# Shaping a minibinder for a Pseudomonas DUF1652 protein

The target, a DUF1652 domain-containing protein from Pseudomonas: MISTLELRHIIESAFLPLSCTCRVNPDGYLSVQIFDQPSGRVDLFVTGISTTELVSSSAICSLVSELRAELQAGRDNLHIKKPISMAS

The starting design, a helical minibinder of 78 residues: SNPERSGLIIAAYILIEQMGALPDPDEFDLAALEAMLEKLRKYYKEASEEEQKSLKEAIDGIEKVYEEVKKKVEAQRQ

Here is the predicted structure of the unmutated complex.
Amino acid sequence: MISTLELRHIIESAFLPLSCTCRVNPDGYLSVQIFDQPSGRVDLFVTGISTTELVSSSAICSLVSELRAELQAGRDNLHIKKPISMAS
Amino acid sequence: SNPERSGLIIAAYILIEQMGALPDPDEFDLAALEAMLEKLRKYYKEASEEEQKSLKEAIDGIEKVYEEVKKKVEAQRQ
């Protein structure tokens, strides 16, 4: 079972070299904030992520995938890029 | 166990899987792989023999994907 501290390290490490701050509030909801460190601009800020289902590597991988897709959409707003292919 | 180390290793495997499947990677994808590799190597340097086994496996995986992605990015620049 993945601990809350382990979960925070996974998410924060998954977005290197960008700065990522991951917090779990008292109610058990996760927030993720990703900064572009050179500019100081907040590239992504998501709140209200339930941690109830984030108990397996598979669930965490899906979350990271979703966050990365949202981050890419923001980066495409600055520089147009091809979307990541989603295999099923 | 050490949640910082295990979290990093899990993140590395996620990155290997996602980056290995990219059809058109770019320089941001290379930067992500370089940053992960640097962090894994720092942990490896300080790790015990048991911890080094897991870190070595992750490092080898990232290095393989890095070379694959680098070739794709360099080919796009030609």

The site is mostly helical. The binder's first helix lies across target L5, E6, H9, I10 and S13 and reaches target C61 and V64. Its second helix meets target S13, the target loop at L16 and P17, and target R75.

All structures here, and all gains, losses and ties, are estimated by computation rather than measured. Each step mutates the working design, meaning the best design so far, and is judged against it. Mutations always refer to the binder.

## Step 1: I14->F

Does I14->F confer improved recognition of the target?

Prediction: No, recognition is expected to worsen greatly.

Binder I14, in the first helix, rests against target C61 and V64. With phenylalanine there, the binder cannot be placed on the target with confidence, so there are no new contacts to read. Both side chains are hydrophobic, which suggests that this patch also selects for size and shape. I14 stays.

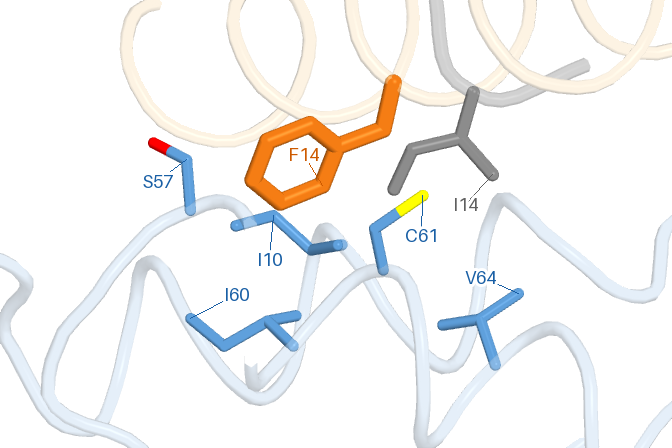
I14->F, with the old side chain in gray, the new one in orange, and target I10, S57, I60, C61 and V64 in blue. Each close-up shows one of several predicted models, with close polar atoms joined by dashes; the text counts only contacts that most of the models share.

## Step 2: L8->V

Does L8->V make this a better binder?

Prediction: Yes, it is modelled as a better one.

Leucine and the shorter valine both only graze target S13 from the first helix. The differences appear elsewhere: binder Q18 gains packing against target C61, and binder K39 a hydrogen bond to target S13. The smaller side chain may let the helices settle differently, though its own contacts do not explain the gain. V8 is carried forward.

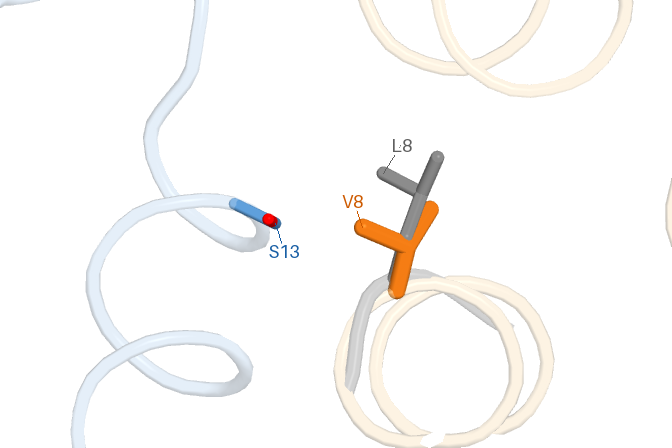
L8->V beside target S13.

## Step 3: G7->D

What is the effect of G7->D on complex formation?

Prediction: Complex formation is predicted to be strongly disfavored.

Binder G7, in the first helix, lightly brushes target E6, H9 and I10. The aspartate variant yields no reliable arrangement of the complex. Having no side chain, glycine probably allows a close approach that aspartate obstructs, and a negative charge near target E6 could add to the cost. The mutation is dropped.

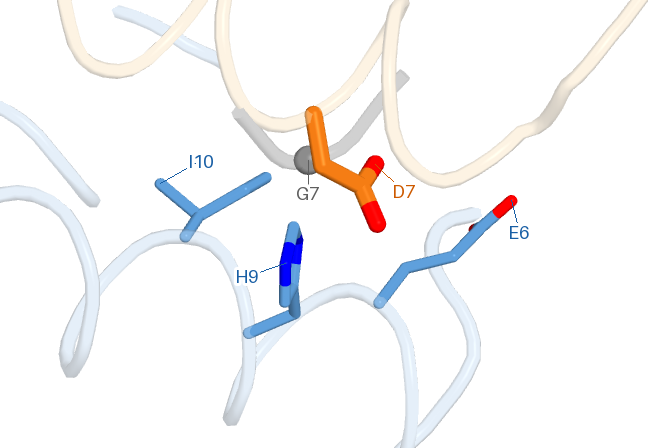
G7->D with target E6, H9 and I10.

## Step 4: Q18->L

If Q18->L is introduced, what happens to binding?

Prediction: Computed binding increases.

Binder Q18, in the first helix, lies against target C61 and S65 and hydrogen-bonds to the backbone of C61. Leucine gives up that bond, keeps both neighbors and adds target V64, a nonpolar partner that plausibly suits it. Elsewhere, binder E17 reaches target C61 and binder D29 forms a salt bridge with target R68, while binder F28 leaves target R75. L18 joins the working design.

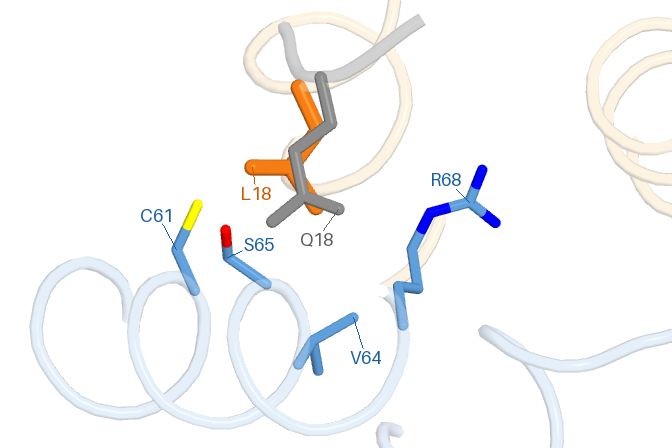
Q18->L with target C61, V64, S65 and R68.

## Step 5: A32->I

Does A32->I help or hurt?

Prediction: It hurts a great deal.

Binder A32, in the second helix, sits at the fringe of target L16 and P17. Isoleucine adds only a faint touch on target A14. Binder L15, L22 and D26 find new partners, but binder L18 loses its hold on target C61 and V64. Extra bulk beside the target loop seems to shift the binder unfavorably. A32 is retained.

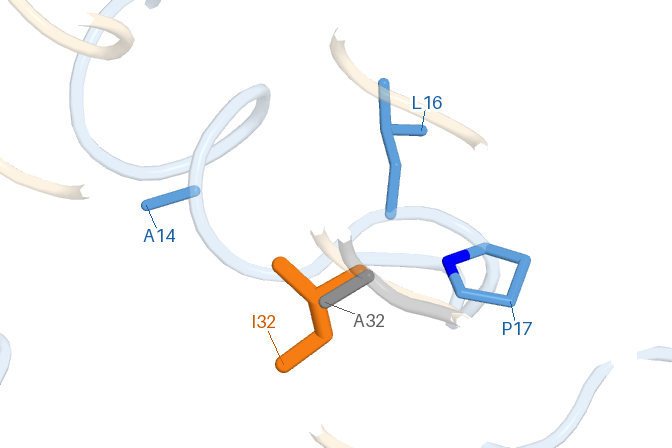
A32->I near target A14, L16 and P17.

## Step 6: G7->V

Does G7->V improve binding to the target?

Prediction: No, modelled binding becomes much worse.

Valine presses against target E6, H9 and I10, which glycine only skims. Although binder L15 and F28 gain contacts, the start of the first helix loses its own: binder P3 with target L5 and E6, and binder E4 with target H9. The new side chain may act as a wedge. The working design keeps G7.

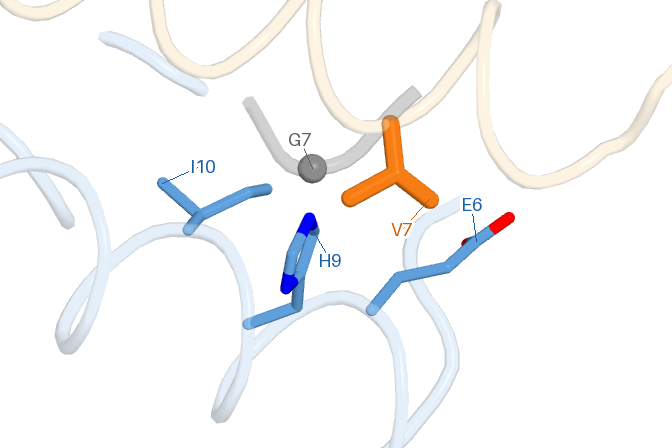
G7->V with target E6, H9 and I10.

## Step 7: G7->N + A31->I

Does G7->N + A31->I confer improved recognition of the target?

Prediction: No, predicted recognition worsens sharply.

Asparagine meets target E6, H9 and I10 and hydrogen-bonds to H9. However, binder P3 again loses its packing, and binder S6 loses its hydrogen bond to target E6. Binder position 31, in the second helix, rests on target P17 before and after. The two mutations are not separated here, but the resemblance to step 6 points to crowding at position 7. Neither is kept.

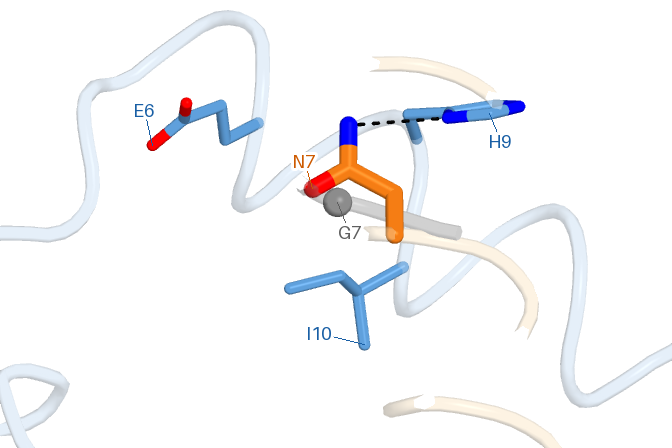
G7->N with target E6, H9 and I10.

## Step 8: M36->V

Does M36->V make this a better binder?

Prediction: No, it is computed to be about the same.

Binder M36 reaches from the second helix to target S13, which the shorter valine hardly contacts. Binder V8 now meets target S13 and binder A11 meets target A14, while binder E17 leaves target C61. These changes may roughly cancel. M36 remains.

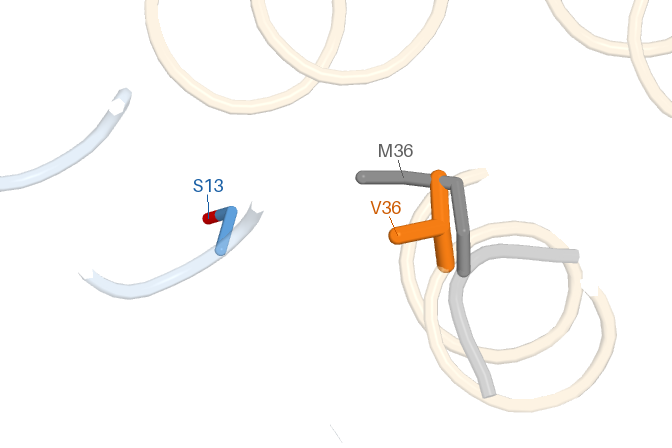
M36->V beside target S13.

## Step 9: M19->Y + D24->E

How does M19->Y + D24->E affect complex formation?

Prediction: Complex formation is predicted to be favored.

Binder M19, in the first helix, only brushes target R68, whereas tyrosine lies against it. Aromatic rings often pair well with arginine's flat, charged end. Binder position 24, in a loop, has no lasting target contact in either form.

Binder L15, L22 and F28 also gain packing on target A14, R68 and R75 respectively, while some other contacts fade, including binder L18 with target C61. Tyrosine is the likelier contributor, but neither mutation is tested alone. Both are carried forward.

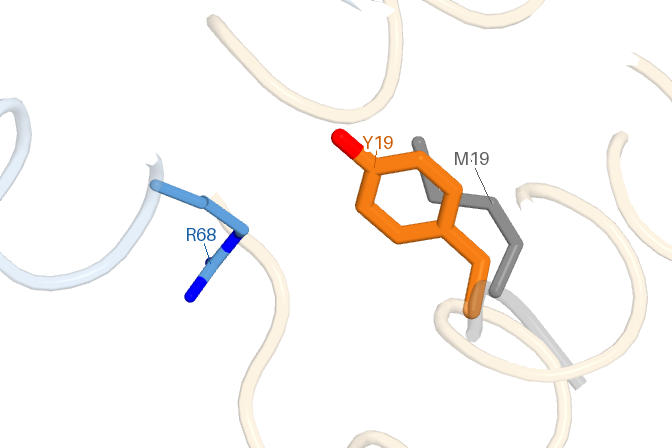
M19->Y beside target R68.

## Step 10: I14->N

What happens to binding when I14->N is introduced?

Prediction: Expected binding falls steeply.

In the working design, binder I14 nestles against target I60, C61 and V64. With asparagine, no dependable placement of the binder emerges. Asparagine is close to isoleucine in size, but its amide is costly to bury among nonpolar groups. Together with step 1, this suggests that the patch needs both hydrophobicity and a matching shape. I14 stays.

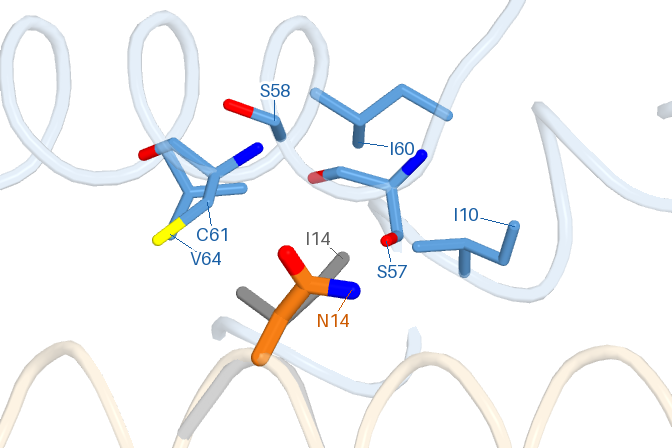
I14->N, laid onto the earlier design's pose, with target I10, S57, S58, I60, C61 and V64.

## Step 11: L18->E + F28->E

Does L18->E + F28->E help or hurt?

Prediction: It hurts badly.

At binder position 18, glutamate loses target V64 but hydrogen-bonds to target S65 and forms a salt bridge with target R68. Binder D29 loses its own bridge to that arginine. In the second helix, binder F28 trades packing against target R75, I80, K81, K82 and P83 for a salt bridge to R75.

The new polar bonds apparently fail to repay the lost packing, although this step cannot divide the cost between the mutations. Both are discarded.

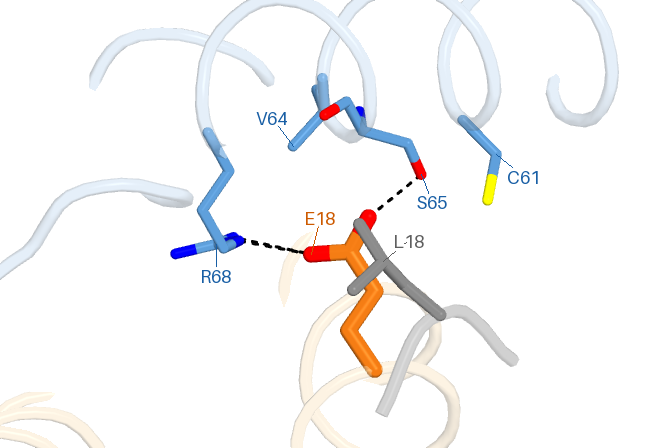
L18->E with target C61, V64, S65 and R68.

## Step 12: P3->S + F28->E

Does P3->S + F28->E improve binding to the target?

Prediction: No, computed binding is far worse.

At the start of the first helix, serine keeps proline's contact with target L5 but loses target E6. Glutamate at binder position 28 lies against target R75 and pairs with its charge, yet gives up target I80 through P83. Suspicion falls on F28->E, which this step shares with step 11. Neither mutation is adopted.

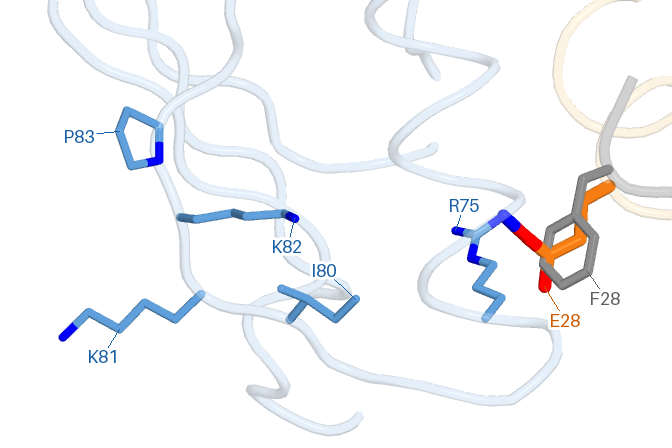
F28->E with target R75, I80, K81, K82 and P83.

## Step 13: S6->T

Does S6->T confer improved recognition of the target?

Prediction: No, modelled recognition is essentially unaffected.

Binder S6, in the first helix, hydrogen-bonds to target E6, while threonine leans on that residue instead. Binder P3 loses target E6 and binder L18 loses target V64, with little net effect. The serine's hydrogen bond therefore looks replaceable, but with nothing gained, S6 stays.

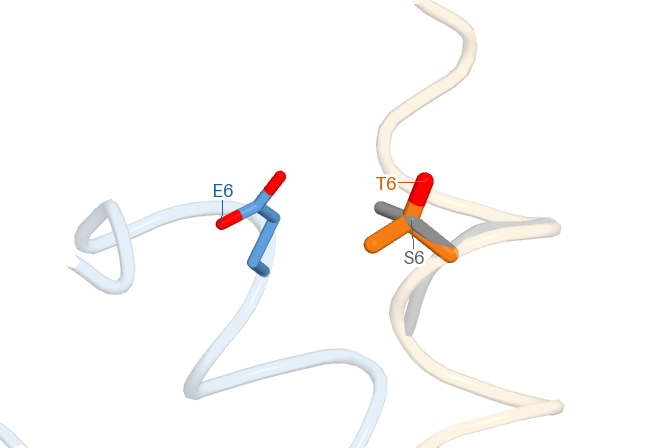
S6->T beside target E6.

## Step 14: S54->D

Does S54->D make this a better binder?

Prediction: No, it is expected to be much the same.

Binder position 54 lies in the third helix, where neither serine nor aspartate keeps up any contact with the target. The added charge is probably too remote to matter. The working design is unchanged.

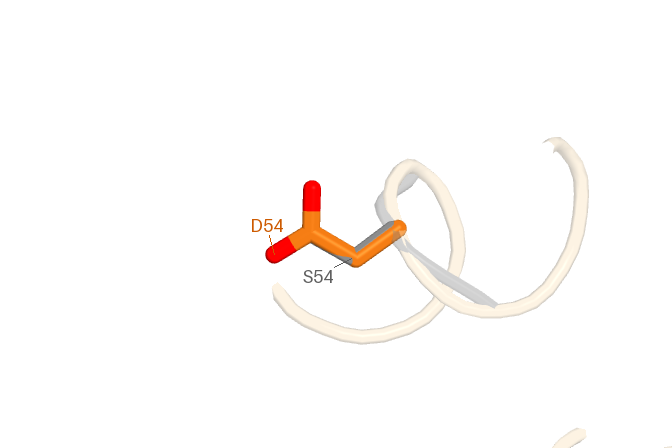
S54->D, with no target residue close enough to be drawn.

## Step 15: M36->T

What does M36->T do to complex formation?

Prediction: Complex formation is predicted to be disfavored.

Threonine scarcely reaches target S13, where methionine sits snugly, although binder A11 regains contact with that serine. Valine is similarly short and is tolerated in step 8, so length alone is an unlikely explanation. Threonine's hydroxyl may suit this spot poorly, though the two steps also start from different working designs. M36 is retained.

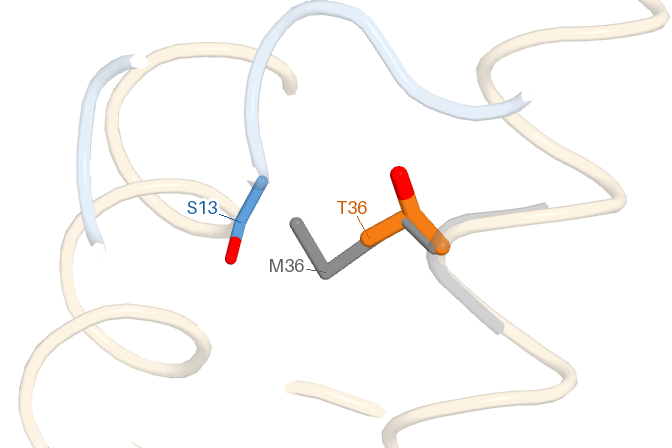
M36->T beside target S13.

## Step 16: F28->E

If F28->E is introduced by itself, what happens to binding?

Prediction: Modelled binding decreases greatly.

The ring of binder F28 spans target R75 and the target loop from I80 to P83. Glutamate offers only a salt bridge to R75, and contacts elsewhere are unchanged. An exposed charge pair, competing with water, is probably worth less than that broad packing. This mutation could account for steps 11 and 12, which leaves the separate effects of L18->E and P3->S unknown. F28 stays.

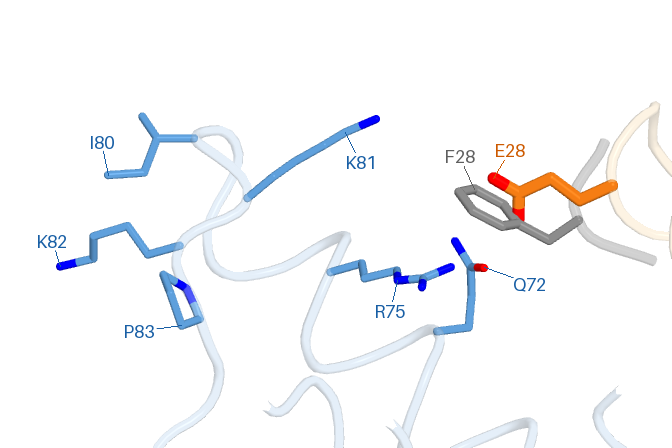
F28->E with target Q72, R75, I80, K81, K82 and P83.

## Step 17: K56->Q

Does K56->Q help or hurt?

Prediction: Neither, to any clear degree.

Binder K56, in the third helix, has no persistent partner on the target, and glutamine finds none either. Removing a positive charge away from the interface seems to matter little. The mutation is not kept.

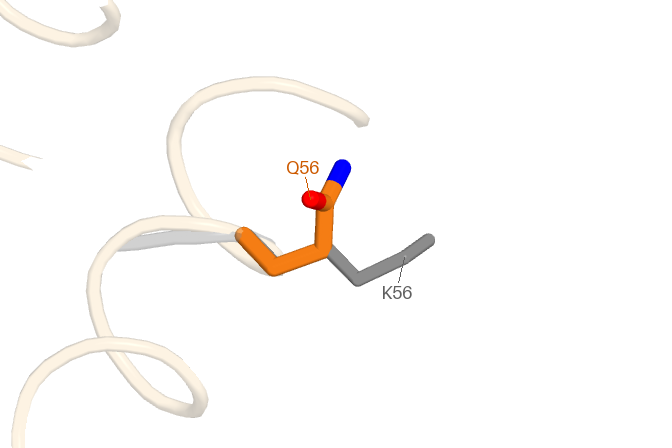
K56->Q, with no target residue near enough to appear.

## Step 18: S6->Y + A32->L

Does S6->Y + A32->L improve binding to the target?

Prediction: No, binding is predicted to be far worse.

Tyrosine replaces serine's hydrogen bond to target E6 with packing, and binder P3 loses that glutamate. Leucine presses into target A14, F15 and L16, where alanine only skims L16 and P17. Binder F28 moves off target I80 and K81 and picks up target L18 and L71. As in step 5, bulk at position 32 may displace the binder, but the tyrosine could share the blame. Both are dropped.

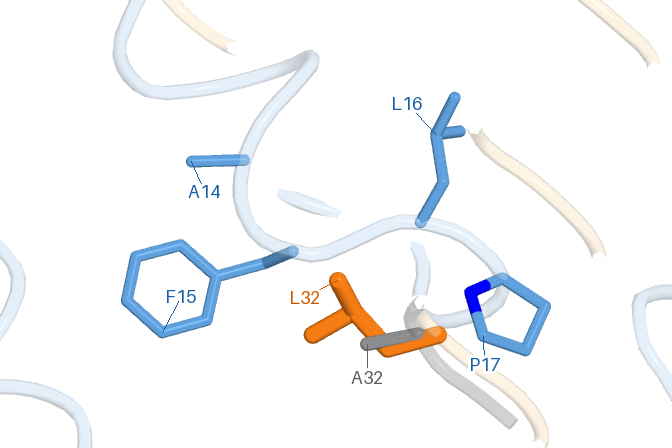
A32->L with target A14, F15, L16 and P17.

## The resulting design

The best design overall is the working design from step 9, which carries L8->V + Q18->L + M19->Y + D24->E. It is predicted to bind far better than the starting design, and its interface is modelled with confidence.

Its sequence: SNPERSGVIIAAYILIELYGALPEPDEFDLAALEAMLEKLRKYYKEASEEEQKSLKEAIDGIEKVYEEVKKKVEAQRQ

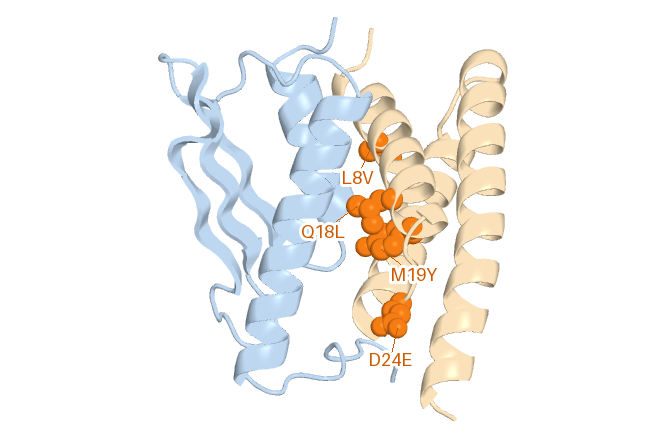
The whole final complex, with the target in pale blue, the binder in pale orange, and side chains that differ from the start as orange spheres.

## What this target wants from a binder

The predictions favor aliphatic side chains against the target helix that runs through I60, C61, V64 and S65, namely isoleucine at binder position 14 and leucine at 18. They also favor phenylalanine at binder position 28, covering target R75 and I80 through P83. Target R68 is met by binder Y19, L22 and D29, combining packing with a salt bridge, though the tyrosine's benefit is seen only alongside E24.

Where the chains approach closely, the predictions favor small binder residues: glycine at 7, alanine at 32, and valine over leucine at 8. Binder position 36 appears to prefer a nonpolar side chain, while the mutations tried in the third helix make little difference.

The binder changes to avoid, on these predictions, are a side chain at 7, added bulk at 32, an aromatic or polar residue at 14, and a charge in place of the ring at 28, even when that charge makes a salt bridge.